Interviewer: A tryptophan on a target helix lies against the binder's first helix. The target is a bacterial DUF91 domain-containing protein, possibly just one domain of it, and the binder is an 87-residue minibinder.

Target: MRVKYEIRRNYPHMIGEDRLVWERFIKEKPGFFDEVEYDVHVGEGMSMPDNWDDKDMKWAKELTQKRIDVIGFRGNEIILVEIKRRVNLATLGQVLGYKFLYEREENLVGKTKSIVIAAVADVDDRDVLGHYDIKLFIA

Starting binder: HLTKASKKVLEQIAEAIRKLEKEGDLELAAHVQAARQNFFNVLGSGASAEEKETGRKIAMLQLEILMENPGLTAQEALKKAEEKYNQ

In silico complex, binder last:
Amino acid sequence: MRVKYEIRRNYPHMIGEDRLVWERFIKEKPGFFDEVEYDVHVGEGMSMPDNWDDKDMKWAKELTQKRIDVIGFRGNEIILVEIKRRVNLATLGQVLGYKFLYEREENLVGKTKSIVIAAVADVDDRDVLGHYDIKLFIA
Amino acid sequence: HLTKASKKVLEQIAEAIRKLEKEGDLELAAHVQAARQNFFNVLGSGASAEEKETGRKIAMLQLEILMENPGLTAQEALKKAEEKYNQ
Repeated sequence: MRVKYEIRRNYPHMIGEDRLVWERFIKEKPGFFDEVEYDVHVGEGMSMPDNWDDKDMKWAKELTQKRIDVIGFRGNEIILVEIKRRVNLATLGQVLGYKFLYEREENLVGKTKSIVIAAVADVDDRDVLGHYDIKLFIA
Repeated sequence: HLTKASKKVLEQIAEAIRKLEKEGDLELAAHVQAARQNFFNVLGSGASAEEKETGRKIAMLQLEILMENPGLTAQEALKKAEEKYNQ
């Protein structure tokens, strides 16, 4: 569900350190996005037992799906946002994986961008992200 | 069919996996994912309600052991969880 890009009292499933990074970004770049969507589930999740009813299977799917922290909307741009305290090489795998799953499910192959917003990153991690067209913001 | 207690354990496992993936501890996350699969297999089997309850308690112990001993595989942690449960 798209909501206004602003400081909020609560962010769905956002870990406390990620919250601080995200709020600093909002304060430093007010208006960067028009709207956002939080905690977006992607993928099929884990294989489910055959003998569960539909309600439990849906619950388990939602529980085990990958989750994108934020999807930002800016004009016609769709931007997948990963928020971390510290970047590492695993961040690249998460970002590329989320982009692949989201684009396939939404029929948007090649039509989204990805960014990382972090408190800390070394030069090598920034360079690697940049090679894959993933812009890094320090907040 | 899924008890409230089993759902709570599955929620705790899911939260652990999310935290580990966020921190980049992907090897431990994979072992916790394997533990989750083992528990799902018990829940999806023809096991009795008592066996599923035992499986739930063992799954919680296995998670605790993995988080406290990150060098263990899921199977090693399972064996230790079973030993602890039977004490």

What surrounds that tryptophan?

Designer: It is the target's W59, covered by binder residues L2, K7, L10 and E11. The binder's second helix meets the target's M46, M48 and W52, while binder K22 reaches an acidic cluster. All structures and binding effects here are computed, not measured in a laboratory.

Interviewer: The first mutant changes binder residues E to Y at position 21 and K to E at position 22. E21 grazes the target's K66, K84 and Q94. K22 forms salt bridges with target D18, D69 and E82 and hydrogen-bonds to I83's backbone. How's binding affected?

Designer: Very negatively, in the prediction. Y21 gains a backbone hydrogen bond to target K84, but E22 puts negative charge among the acids. Repulsion is the likely cause, though the substitutions aren't separated.

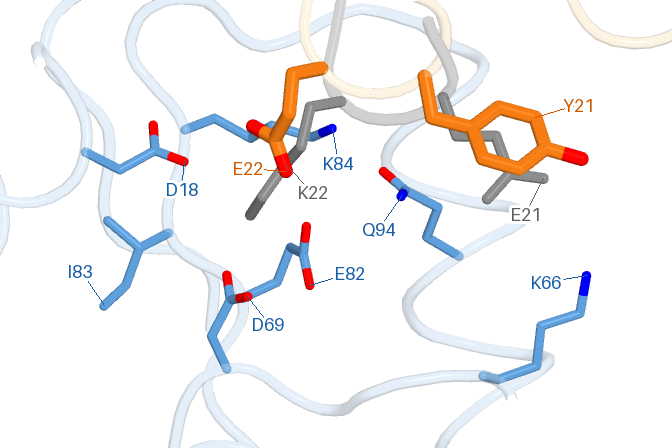
K to E at position 22 and E to Y at position 21 near target D18, D69, E82 and K84, with old side chains gray, new ones orange and target residues blue. Each close-up shows one of several predicted models, with close polar atoms joined by dashes; the discussion ignores those that don't recur across predictions.

Interviewer: From the start again: E to M at position 11, L to I at position 26 and A to F at position 47. E11 rests on target W59, L26 on target A90, and A47 has no steady partner. What's that likely to do to binding?

Designer: Likely enhance it, by prediction, so this becomes the running best. The partners stay the same. Methionine may suit the tryptophan's greasy face better than glutamate, but no substitution can take sole credit.

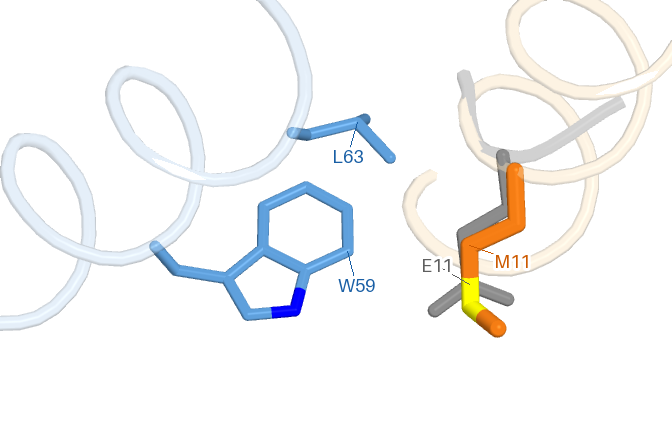
E to M at position 11, with target W59 and L63.

Interviewer: Add H to T at position 1, which brushes target D53 and D56, and Q to K at position 33, which has no steady contact. Tighter or looser than the running best?

Designer: Tighter, as modelled, and both carry forward. Their own contacts hardly change, leaving the gain unexplained. Elsewhere, binder E21 gains a backbone hydrogen bond to target K84, F40 trades target T64 for P49, and S45 meets target N51 as G44 loses its bond there.

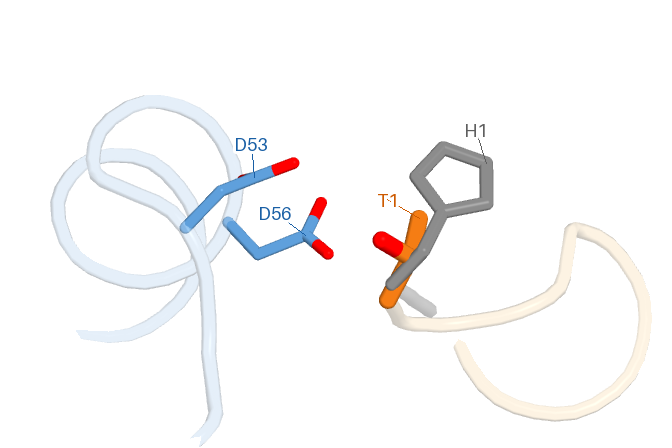
H to T at position 1, with target D53 and D56.

Interviewer: Take L to F at position 2, L to K at position 10 and Q to I at position 37. L2 nestles against target W52, D56 and W59, L10 against W59, and Q37 against M46. How does binding respond?

Designer: The prediction is far worse, with no reliable bound arrangement to inspect. Plausibly lysine brings charge into the nonpolar cover over W59, or phenylalanine crowds it.

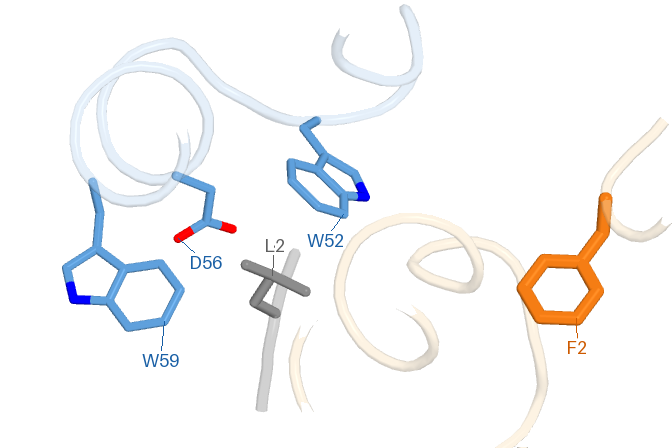
L to F at position 2, laid onto the earlier pose, with target W52, D56 and W59.

Interviewer: What's the likely effect of K to R at position 7, Q to F at position 37 and L to G at position 43? K7 pairs with target D56 and lies on W59, Q37 touches M46, and L43 holds W52 through packing and a backbone hydrogen bond.

Designer: Much weaker binding is predicted, and the binder can't be placed with confidence. Arginine keeps the charge, but glycine removes the side chain facing W52 and may loosen the helix.

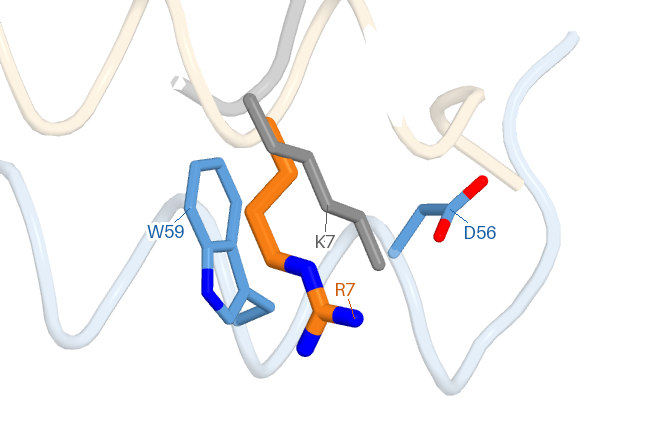
K to R at position 7, laid onto the earlier pose, with target D56 and W59.

Interviewer: Consider T to H at position 1 and R to Q at position 18. T1 skims target D53 and D56. R18 lies against target H13 and I15, bonds to H13's backbone and sits near the like-charged R67. Is this mutant predicted to bind more tightly or more loosely?

Designer: More loosely, by prediction. H1 makes only glancing contact. Q18 keeps the hydrogen bond but loses the packing, which may outweigh any relief from repulsion.

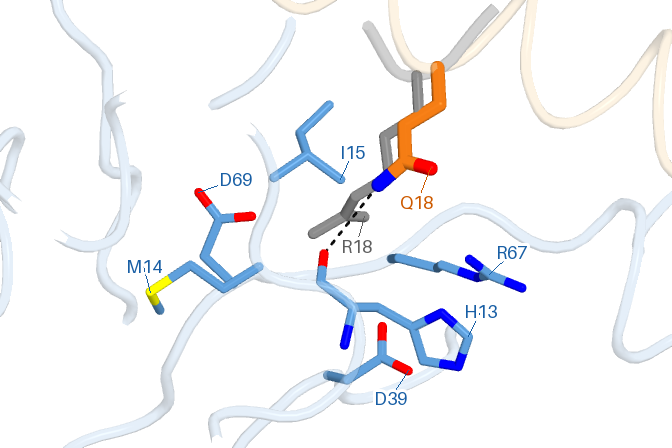
R to Q at position 18, with target H13, I15 and R67.

Interviewer: Now L to F at position 10, A to L at position 14 and K to E at position 22. These residues meet the target's W59, L63 and acidic cluster, respectively. What happens to binding?

Designer: It's predicted to fall sharply, and no convincing complex emerges. The charge reversal could be enough, so the larger side chains can't be judged separately.

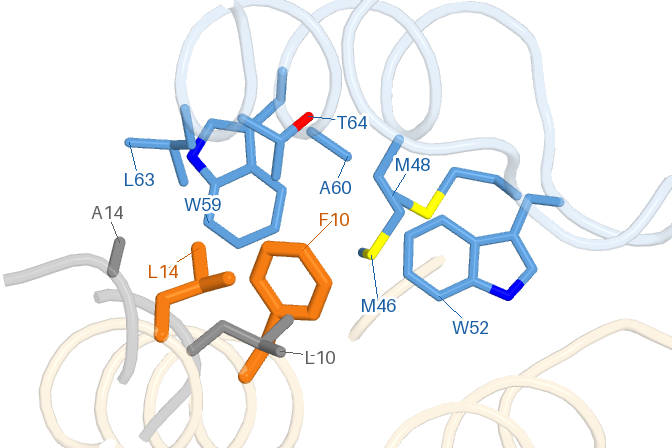
L to F at position 10 and A to L at position 14, with target W59, L63 and T64.

Interviewer: And A to V at position 14, R to F at position 36 and L to P at position 43? The old residues touch target L63, M46 and W52, in that order. What's likely?

Designer: A large loss is predicted, with the binder's placement uncertain. Proline lacks the backbone hydrogen that a helix uses for bonding, and valine may crowd L63, but these are inferences.

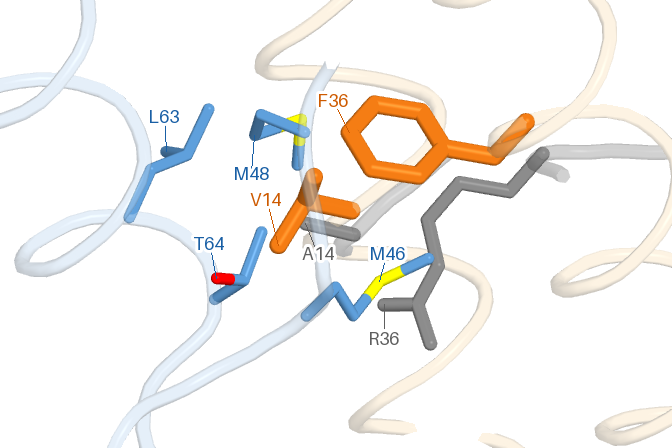
R to F at position 36 and A to V at position 14, with target M46, L63 and T64.

Interviewer: Suppose R to F at position 18, beside target H13 and I15, and E to V at position 21, which has that backbone bond to target K84. Stronger or weaker than the running best?

Designer: Far weaker, as computed. F18 still touches H13 but loses the hydrogen bond and I15, while V21 only grazes K84 and Q94. This polar region may favor side chains that can hydrogen-bond.

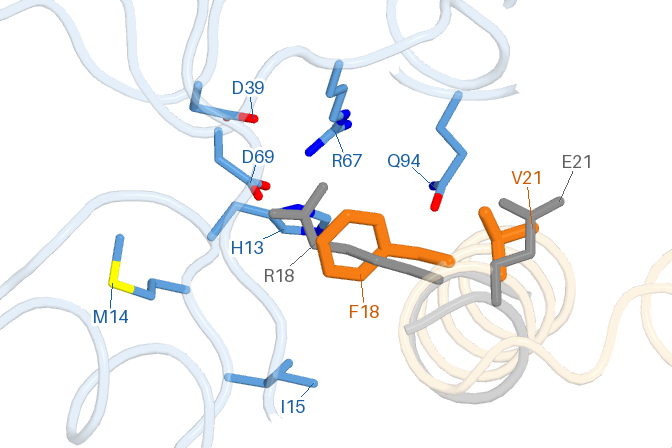
R to F at position 18 and E to V at position 21, with target H13, I15, R67 and Q94.

Interviewer: How's binding affected by G to A at position 44 and S to A at position 45? G44 skims target P49 and N51, and S45 rests on N51.

Designer: Negatively, the prediction says. A44 settles against P49, but A45 leaves N51, and binder L43 loses its backbone bond to target W52. Perhaps this helix end needs glycine's flexibility or serine's hydroxyl.

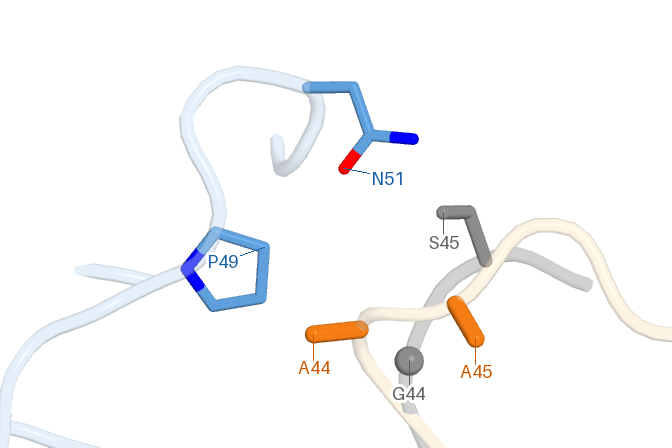
G to A at position 44 and S to A at position 45, with target P49 and N51.

Interviewer: Next, L to Y at position 10, R to A at position 18 and G to R at position 24. L10 covers target W59, R18 meets H13 and I15, and G24 brushes N88. What should that do?

Designer: It's predicted to diminish binding greatly, and no dependable complex is modelled. Tyrosine may fit poorly beside W59, and alanine lacks arginine's reach.

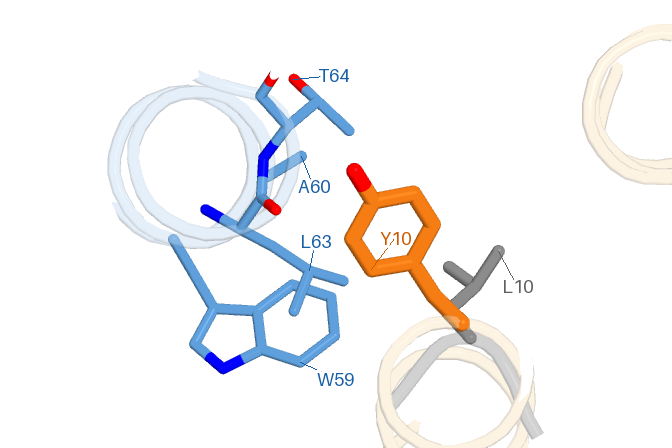
L to Y at position 10, laid onto the earlier pose, with target W59 and L63.

Interviewer: Take A to I at position 14, E to N at position 21 and F to K at position 40. A14 touches target L63, E21 bonds to K84, and F40 sits among M46, M48, P49 and W52. Is the grip tighter or looser?

Designer: Much looser, as computed, with no trustworthy placement. Lysine would put a charge in a hydrophobic patch, a plausible cost, and isoleucine may be too bulky against L63.

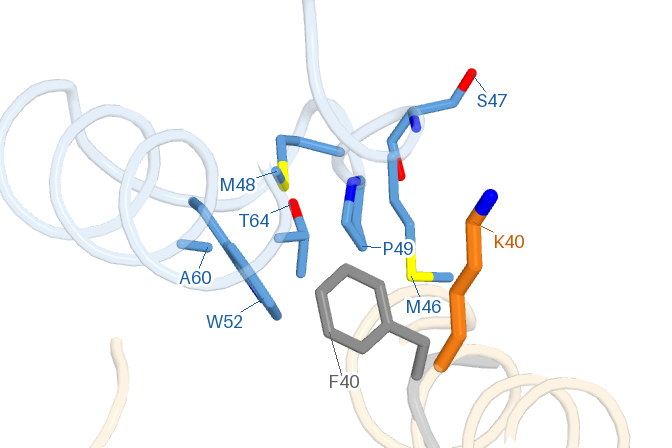
F to K at position 40, laid onto the earlier pose, with target M46, M48, P49 and W52.

Interviewer: How does binding fare with K to R at position 22, in the target's acidic cluster, and G to K at position 44, just off target P49 and N51?

Designer: Far worse in the prediction, with no clear docking. Arginine's broad tip may not fit where lysine does, but lysine replacing glycine could equally be responsible.

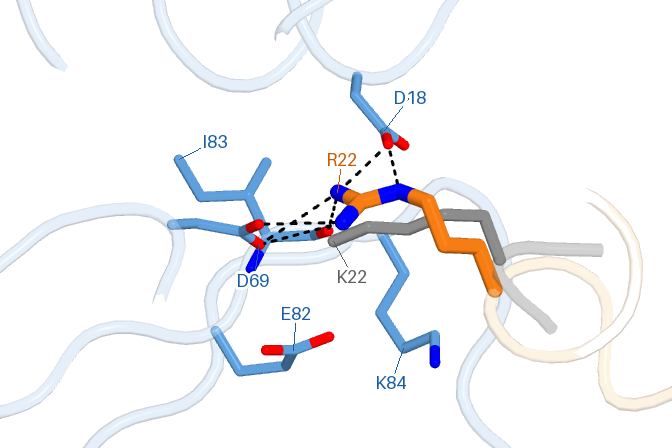
K to R at position 22, with target D18, D69 and E82.

Interviewer: What would you expect from L to N at position 2, L to A at position 10 and K to D at position 22? Both leucines cover target W59, L2 also meets W52 and D56, and K22 pairs with the acids.

Designer: The predicted result is much weaker binding. N2 hydrogen-bonds to D56 but leaves both tryptophans, while A10 still touches W59. D22 finds a salt bridge with target K84, yet faces D18 and E82. Lost packing and repulsion probably both contribute.

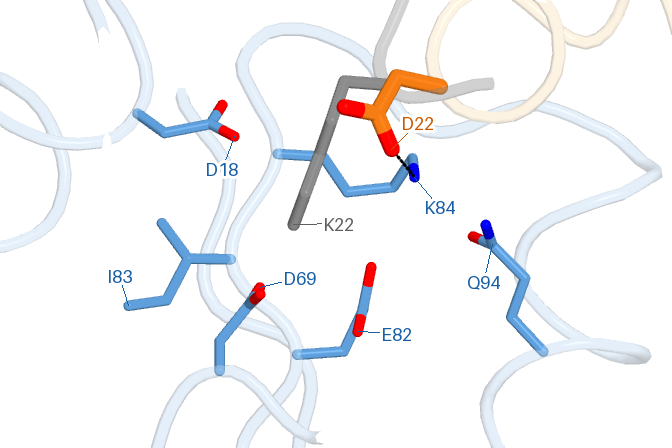
K to D at position 22, with target D18, D69, E82 and K84.

Interviewer: Consider T to H at position 1, R to V at position 18 and G to A at position 44. T1 lightly touches target D53 and D56, R18 engages H13 and I15, and G44 skims P49 and N51. Tighter or looser?

Designer: Much looser, as modelled. H1 grazes D56, and A44 gains packing on P49 and a backbone bond to N51. V18 hardly reaches H13, again suggesting that a long polar side chain belongs there.

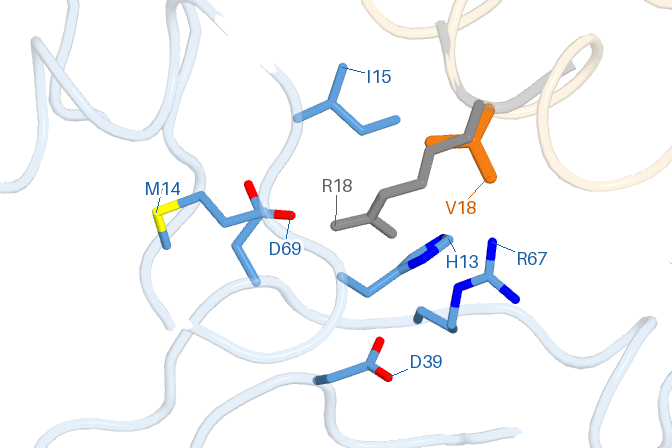
R to V at position 18, with target H13, I15 and R67.

Interviewer: Now R to M at position 36, F to M at position 40 and K to E at position 84. R36 touches target M46, F40 meets M46, M48, P49 and W52, and the binder's own K84 has no steady contact. How's binding affected?

Designer: Positively, in the prediction, making this the running best. M36 spreads across target M46, L63 and T64, M40 keeps M46 and W52, and E84 has no steady partner. Binder M11 also reaches L63, and Q37 bonds to target S47's backbone. Flexible, uncharged side chains may suit this patch, though none is tested alone.

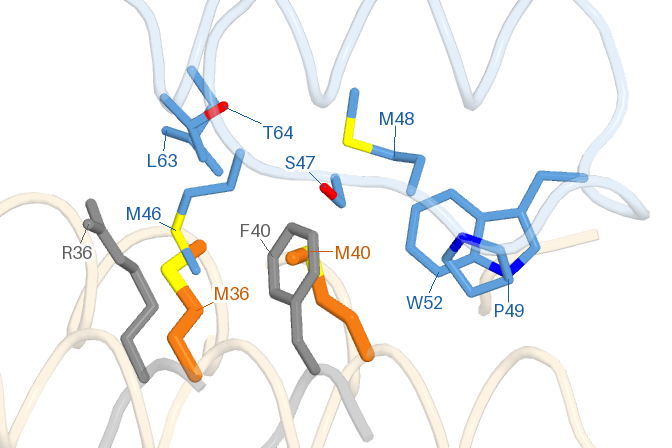
F to M at position 40 and R to M at position 36, with target M46, W52, L63 and T64.

Interviewer: Which design is best overall?

Designer: That one. It carries T1, M11, I26, K33, M36, M40, F47 and E84, and is predicted to be far better than the start, with a confidently modelled interface.

Final binder: TLTKASKKVLMQIAEAIRKLEKEGDIELAAHVKAAMQNFMNVLGSGFSAEEKETGRKIAMLQLEILMENPGLTAQEALKKAEEEYNQ

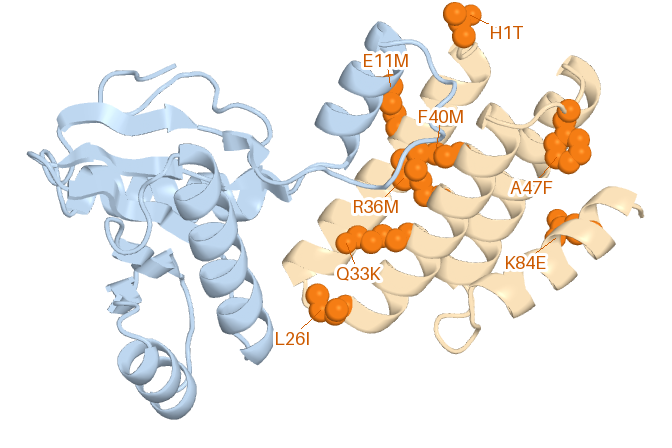
The whole final complex, target pale blue and binder pale orange, with side chains that differ from the start as orange spheres.

Interviewer: So what does this target want from a binder?

Designer: The predictions favor nonpolar cover for the target's W59 and L63, from binder L2, L10, M11 and a small A14, with K7 pairing with target D56. On the target's M46 and W52 patch, they favor binder M36, M40 and L43, followed by G44 and S45. At the polar end, they favor lysine at position 22 for target D18, D69 and E82, supported by binder R18 and E21.

They disfavor acids at position 22, lysine at 10 or 40, aromatics at 10, bulk at 14, short or nonpolar residues at 18, and glycine or proline at 43. Because substitutions come in groups, each preference remains an inference.